Designing a minibinder for lumazine synthase

The target is 6,7-dimethyl-8-ribityllumazine synthase from Beijerinckia indica subsp. indica.

Target sequence: MAEPRRALAQMDDARISVGNARFLIIEAPYYEDIAAQLRAGAEAALTRAQARFDVVSVPGALEIPIALAIALDRAPALYQGAIALGCIIRGETYHFEIVANESARALTQLVVERKLPFGNGILTVETETQALERASVESGDKGGDAARAALALYRFSQEFGQVVEQAQIQAQRPVLTSGAR

Starting binder sequence: SWKLRLFKRVMMVLLKQLMPKLMAFREEVKQRAANGDDPAEVKEKMEIFRENMRILKEQMKDVRQ

Predicted complex (target, then binder):
């Protein structure tokens, strides 16, 4: 049951080409084994879609929103979308909640403000076992899911933009009024 | 001050990682031009490269100070 649905999603991604679109993966690889699975899943999904991508690393999940903001400001137009990868495991209650809530809030605000195709693959879990299950390419594949979300949003933006551009071209063309000729 | 130091440290780490990505982007555009890809798209991407390079050079000078 779950395997057929996952396979169909991966097949759909392989049929969707994004041309020369380039995506930025911003990772906080604090838990190295989990980070490797998240990154592998995201890279596989982007490769199947024939997308280009770069990976940059920051120390922790709290740094991901500011790193994305800096990248968008200092490398404008280079990336057509982004993917955040990270893992927050409950170890201390107040630190866990602060990191999880602030990273999610800041990312959402930034992405909406910039209208950036974006996928959030920051795991927020109670245990390392949960994190591995969600990150594993062969099970949860949350890194791949995040990349697929960014790809879907990019596709949407391109389709919508083409419709708007065609309408603007038609509006700029001379139009004969009934009284003019 | 502590927030400013954190911001500056993150920016330095990120700028160092972005420069080689930008250089790779330029090489990719050159290869697409050699393969006969759409000239208008190639021109637009080269303009993106030049503007990004200008910005990165300015920011690298500022961070050194």
């Amino acid at each position: 049951m779950a395997e057929p649905r996952r396979a169909l999603a991966q097949m759909d991604d392989a049929r969707i080409s994004v041309g020369n679109a380039r995506f930025l993966i911003i990772e906080a690889p604090y838990y190295e084994d989990i980070a490797a699975q998240l990154r592998a899943g995201a890279e596989a999904a982007l490769t199947r879609a024939q997308a280009r991508f770069d990976v940059v690393s920051v120390p922790g999940a709290l740094e991901i929103p500011i790193a994305l903001a800096i990248a968008l400001d200092r490398a404008p137009a280079l990336y057509q979308g982004a993917i955040a990868l990270g893992c927050i495991i409950r170890g201390e209650t107040y630190h866990f909640e602060i990191v999880a809530n602030e990273s999610a809030r800041a990312l959402t605000q930034l992405v909406v403000e910039r209208k950036l195709p974006f996928g959030n693959g920051i795991l927020t879990v109670e245990t390392e076992t949960q994190a591995l299950e969600r990150a594993s390419v062969e099970s949860g594949d949350k890194g791949g899911d995040a990349a697929r979300a960014a790809l879907a949003l990019y596709r949407f933006s391109q389709e919508f933009g083409q419709v708007v551009e065609q309408a603007q071209i038609q509006a700029q063309r001379p139009v004969l009024t009934s009284g003019a000729r | 001050s502590w927030k400013l130091r954190l911001f500056k440290r993150v920016m330095m780490v990120l700028l160092k990682q972005l420069m080689p990505k930008l250089m790779a982007f330029r090489e990719e555009v050159k290869q697409r031009a050699a393969n006969g890809d759409d000239p208008a798209e190639v021109k637009e991407k080269m303009e993106i490269f030049r503007e990004n390079m200008r910005i990165l050079k300015e920011q690298m000078k500022d961070v050194r100070q």

Every structure described here, and every gain or loss in binding, is computed rather than measured.

1. Does Q17L cost us anything in binding to the target? Yes, predicted binding weakens. On the binder's first helix, Q17 rests against target V56 and hydrogen-bonds to the backbone of S57, both in a strand. Leucine has no polar group to make that bond, which may explain the loss, though the mutant cannot be placed reliably on the target. We keep the starting design.

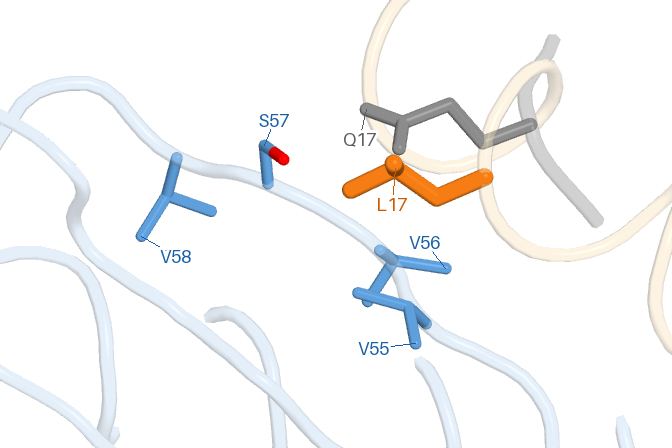
Q17L overlaid on the starting pose near target V55, V56, S57 and V58, with the old side chain gray, the new one orange and target residues blue. These views use one predicted model apiece and draw its polar contacts as dashes; a bond that most other predictions lack is treated as absent in the text.

2. Would L6K/Q17V bind better or worse than the best design so far? Worse, according to the prediction. Binder L6, early in the first helix, only grazes target E63. Lysine could in principle pair with that acid, but no dependable bound structure emerges to show it. Valine at 17 again gives up the bond to target S57, a plausible cause that cannot be separated from the effect of L6K.

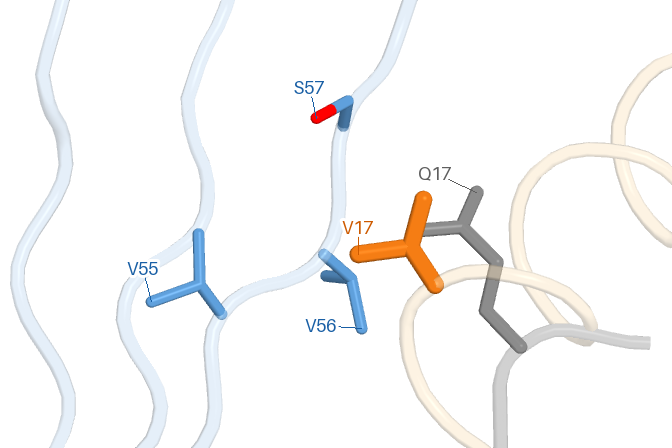
Q17V overlaid on the starting pose, beside target V55, V56 and S57.

3. What's the verdict on V10P/Q59M? Unfavourable, with weaker predicted binding. Binder V10 sits against E63 and I66 on a target helix, while Q59, on the binder's second helix, touches and hydrogen-bonds to target R74. The mutant's contacts are uncertain. Proline tends to disrupt a helix and methionine lacks glutamine's amide, so either mutation could be responsible.

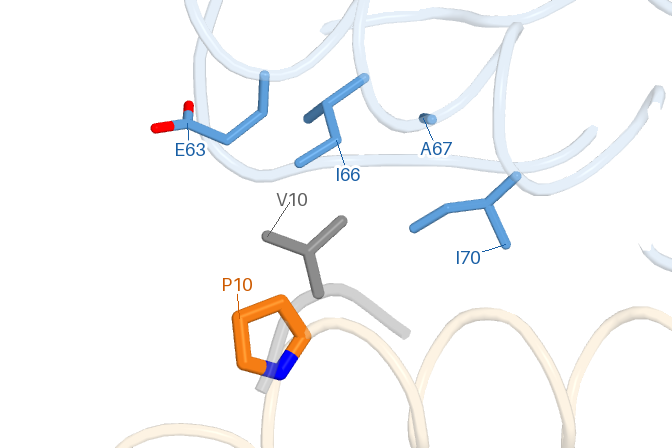
V10P overlaid on the starting pose, beside target E63, I66, A67 and I70.

4. Do we give up any binding with Q17Y/I55Y? Yes, computed binding falls. Binder Q17 reaches the target's strand backbone, and I55, on the second helix, lies against target R74 and P76. Two bulky rings may fit these sites poorly, but where they would settle is unclear. All three mutants that replace Q17 have fallen short, which suggests that its amide matters.

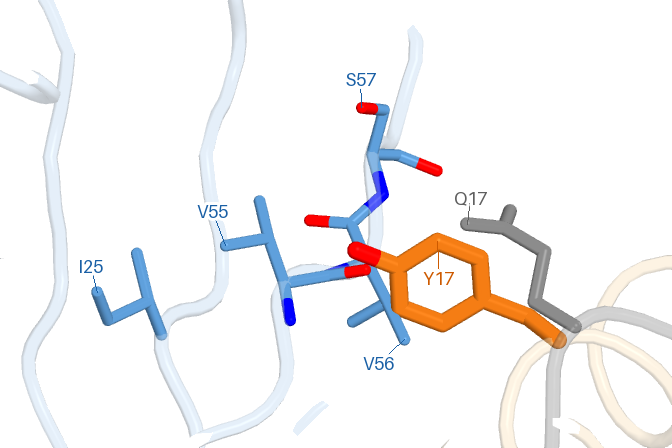
Q17Y overlaid on the starting pose, beside target I25, V55, V56 and S57.

5. Would K21R/Q59V bind more or less tightly than the best design so far? Less tightly, by prediction. Binder K21, on the first helix, lies against target D54, and arginine keeps its charge but has a broader tip. Valine at 59 cannot reproduce the side-chain hydrogen bond to target R74 and is less suited to a helix. With no trustworthy placement for the mutant, both explanations stay open. The starting design still leads.

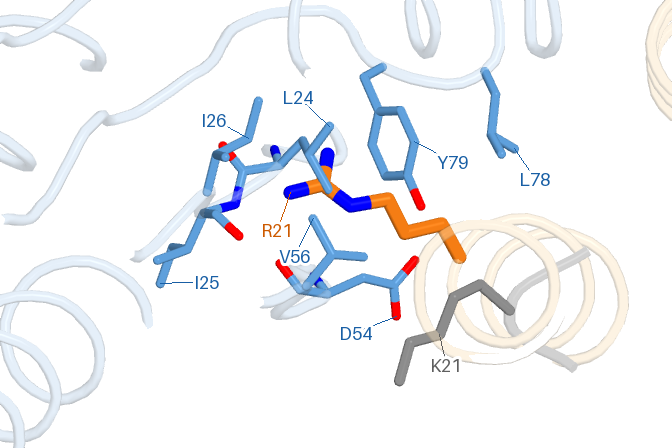
K21R overlaid on the starting pose, with target residues including D54, V56, L78 and Y79.

6. What's the verdict on F7Y/M19R? Favourable: predicted binding improves. Both mutations are on the first helix. Binder Y7 covers target I66 and I70 as phenylalanine did, keeping an aromatic ring on this nonpolar patch. Position 19 makes no consistent contact as either methionine or arginine. The contacts therefore do not explain the gain, and neither mutation can be credited alone. Both are carried forward.

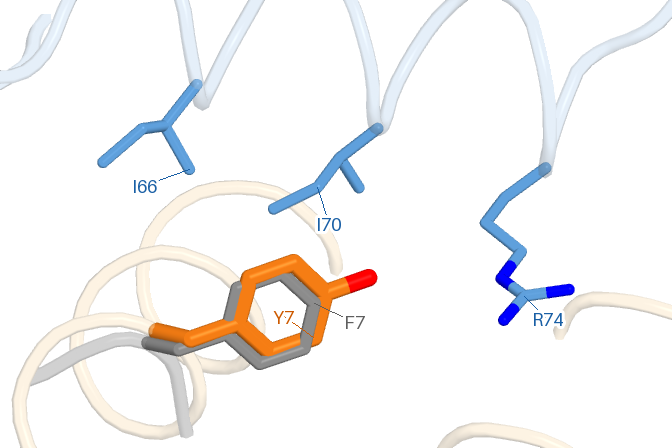
F7Y beside target I66, I70 and R74.

7. Does E28D/E41N/Q59L cost us any binding? Yes, the predicted loss is large. Binder E28, on the first helix, forms salt bridges with target R22 and R52. On the second helix, E41 hydrogen-bonds to target N20 and Q59 to target R74. Aspartate keeps the negative charge but may be too short to reach both arginines, asparagine removes the charge at 41, and leucine removes the amide at 59. Several polar links may suffer together, although the bound arrangement is too uncertain to tell.

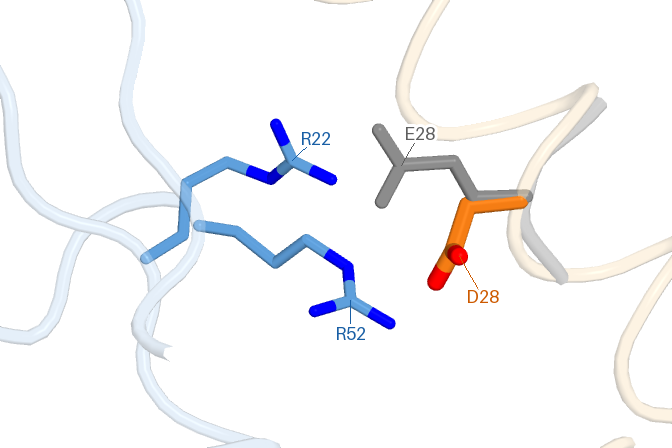
E28D overlaid on the earlier design's pose, beside target R22 and R52.

8. Would F25Y bind better or worse than the best design so far? Better in the prediction, and here a single mutation earns the credit. The first-helix ring lies against target R22 and L78 before and after. Elsewhere, binder I48 gains contact with target L78, while binder E41 loses its hydrogen bond to target N20. A ring with a polar tip may suit a site shared by a charged and a nonpolar residue, though no new hydrogen bond appears. Y25 is carried forward.

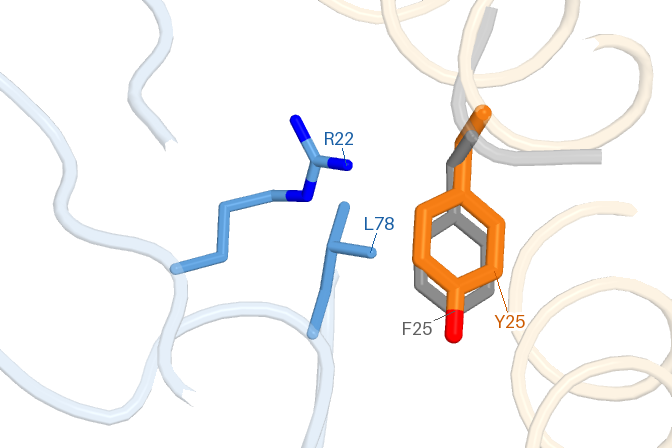
F25Y beside target R22 and L78.

9. How does Y7L/K45L fare? Unfavourably, with much weaker computed binding. In the best design so far, Y7 rests on target I70, whereas leucine touches I66. Binder L6 loses its contact with target I66, and binder V10 loses target E63 and I66. On the second helix, K45 only brushes target N20 and leucine makes no lasting contact, while binder E41 regains its bond to N20. The losses cluster around position 7, suggesting that the ring helps seat the first helix, but K45L may contribute too.

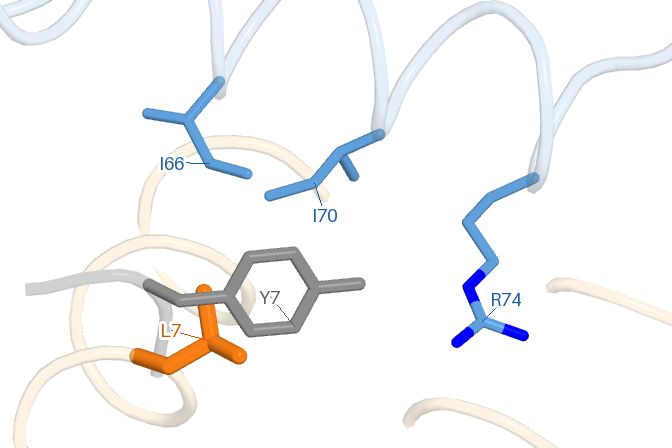
Y7L beside target I66, I70 and R74.

10. Is there a binding cost to E41H/Q59N? No, the mutant is predicted to gain binding. In the best design so far, Q59 touches target R74 without the hydrogen bond seen earlier. The shorter asparagine both touches and bonds to it, so its amide may be better placed. Binder position 41 goes from a faint contact with target N20 to no steady contact, while binder L18 and L22 pick up target Y79 and L78, respectively. Neither mutation is tested alone, and both are carried forward.

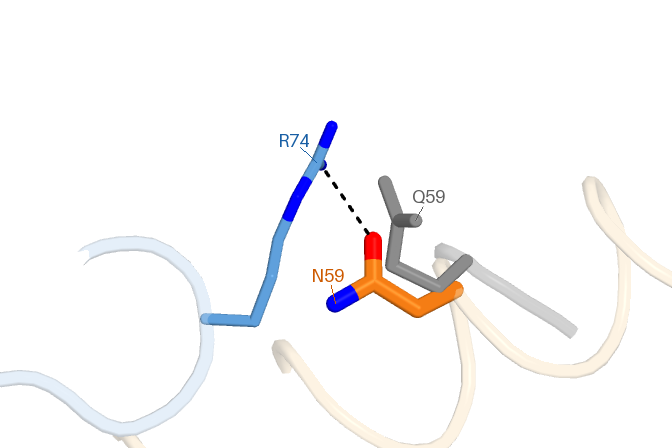
Q59N beside target R74.

11. Would V10M/K45Q/I55S bind better or worse than the best design so far? Far worse, as modelled. Binder V10 nestles among target I66, A67 and I70, while the longer methionine reaches E63 and I70. Glutamine at 45 only skims target N20, where lysine rested. Serine at 55 hydrogen-bonds to the backbone of target R74 but gives up isoleucine's packing against R74 and P76. Lost packing probably outweighs the new bond, though each mutation's share is unknown.

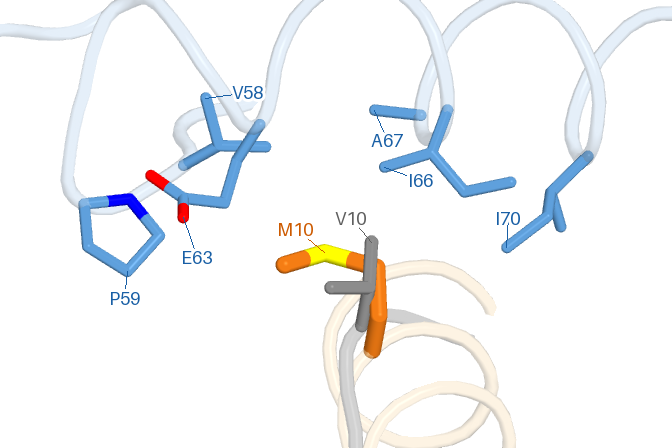
V10M beside target V58, P59, E63, I66, A67 and I70.

12. What's the verdict on V13I/R32M/H41E? Favourable: computed binding strengthens. On the first helix, V13 hardly reaches target S57, whereas the larger isoleucine settles against target P59. Binder R32 hydrogen-bonds to the backbone of target G19 but sits near the like charge of target R52. Methionine gives up that bond, removes the charge and just grazes R52. Returning to glutamate at 41 restores the hydrogen bond to target N20. Added packing, reduced repulsion and the recovered bond could each help, and all three mutations are carried forward.

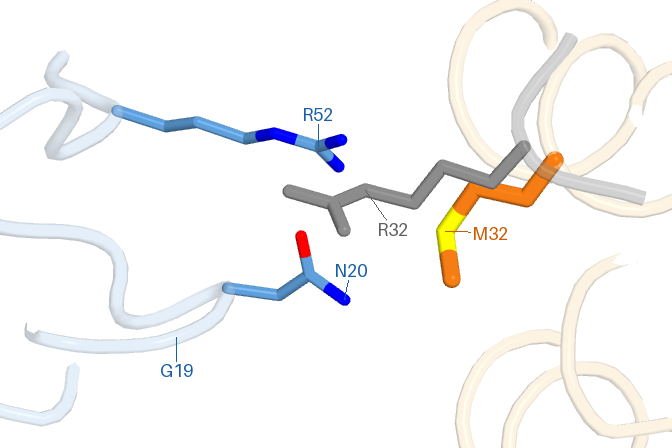
R32M beside target G19, N20 and R52.

13. Does L18N/M46R/R64K cost us anything? Yes, a great deal of predicted binding is lost. Binder L18, midway along the first helix, leans on Y79 in a target loop, while M46 and R64 on the second helix have no regular target partner. The mutant yields no reliable complex. Putting a polar amide into a nonpolar contact is the likeliest cause, but the other mutations could affect the binder's own fold.

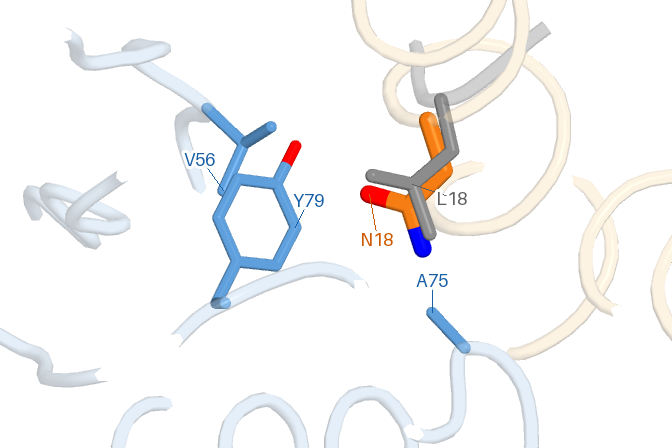
L18N overlaid on the earlier design's pose, beside target V56, A75 and Y79.

14. Would L22K bind more or less tightly than the best design so far? Much less tightly, the prediction says. Binder L22, one helical turn beyond L18, meets target L78 in a leucine-to-leucine contact. The lysine's position cannot be established, but burying its charge there would probably be costly. As the only mutation, it gives direct evidence that this position matters.

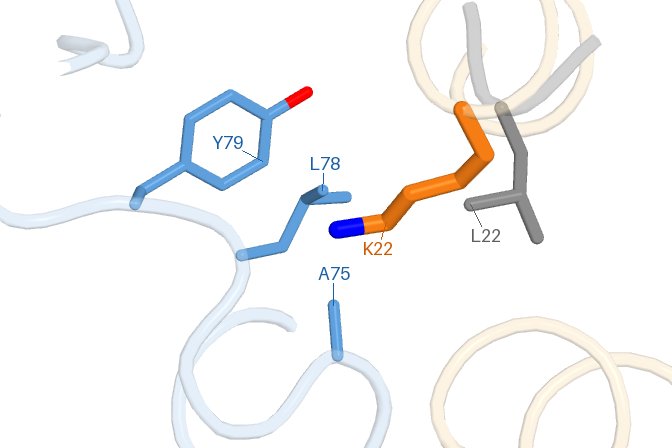
L22K overlaid on the earlier design's pose, beside target A75, L78 and Y79.

15. What's the verdict on E28Y/N52M? Unfavourable, with far weaker expected binding. Binder E28 pairs with target R22 and R52, and N52, on the second helix, touches target A75 and hydrogen-bonds to the backbone of P76. Tyrosine cannot form the salt bridges, and methionine's side chain cannot donate the hydrogen bond. Either loss could account for the result, and the mutant's own contacts remain unresolved.

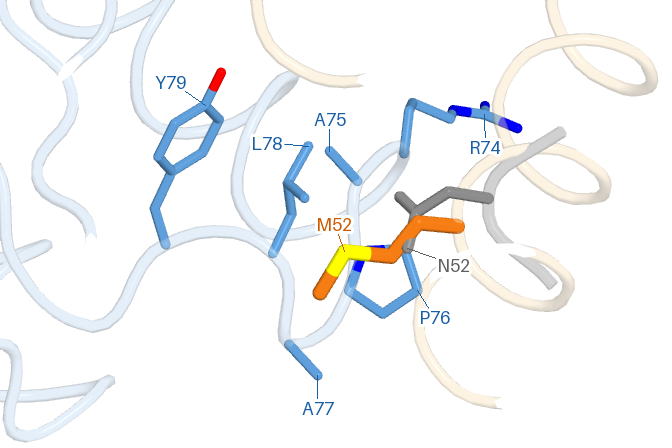
N52M overlaid on the earlier design's pose, beside target R74, A75, P76, A77, L78 and Y79.

The best design overall is mutant 12, which is predicted to bind far better than the start. It carries F7Y/V13I/M19R/F25Y/R32M/Q59N, with position 41 back at its original glutamate.

Final binder sequence: SWKLRLYKRVMMILLKQLRPKLMAYREEVKQMAANGDDPAEVKEKMEIFRENMRILKENMKDVRQ

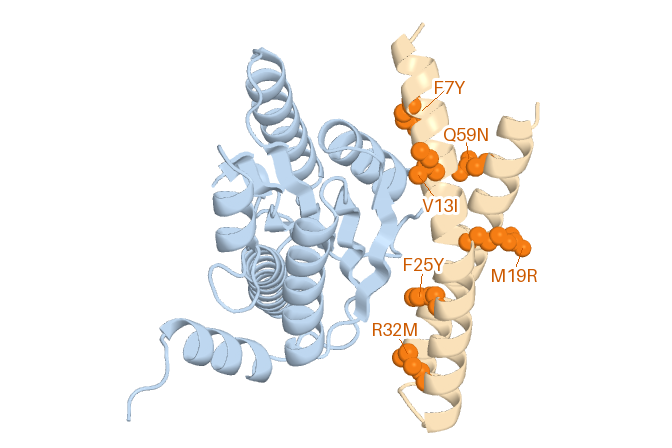
The final complex, with the target pale blue, the binder pale orange and the side chains that differ from the start shown as orange spheres.

The predictions favor a binder whose first helix presents a largely nonpolar face. An aromatic ring at 7, a compact valine at 10, and M11 and L14 (both left unvaried) cover the target helix around I70, while isoleucine at 13 reaches target P59. Leucines at 18 and 22 meet target Y79 and L78, and tyrosine is preferred to phenylalanine at 25.

Around this face, the favored design has glutamine at 17 for the backbone of target S57, lysine at 21 by target D54, and glutamate at 28 for target R22 and R52, with an uncharged residue nearby at 32. Its second helix offers E41 to target N20, isoleucines at 48 and 55 to the target stretch from R74 to L78, and asparagines at 52 and 59 to target P76 and R74. The clearest things to avoid are leucine at 17 and lysine at 22, each tested alone. Combined mutants also argue, less directly, against proline in the first helix, polar residues at 18 or 55, shortening or neutralising E28, and nonpolar replacements for the amides at 52 and 59.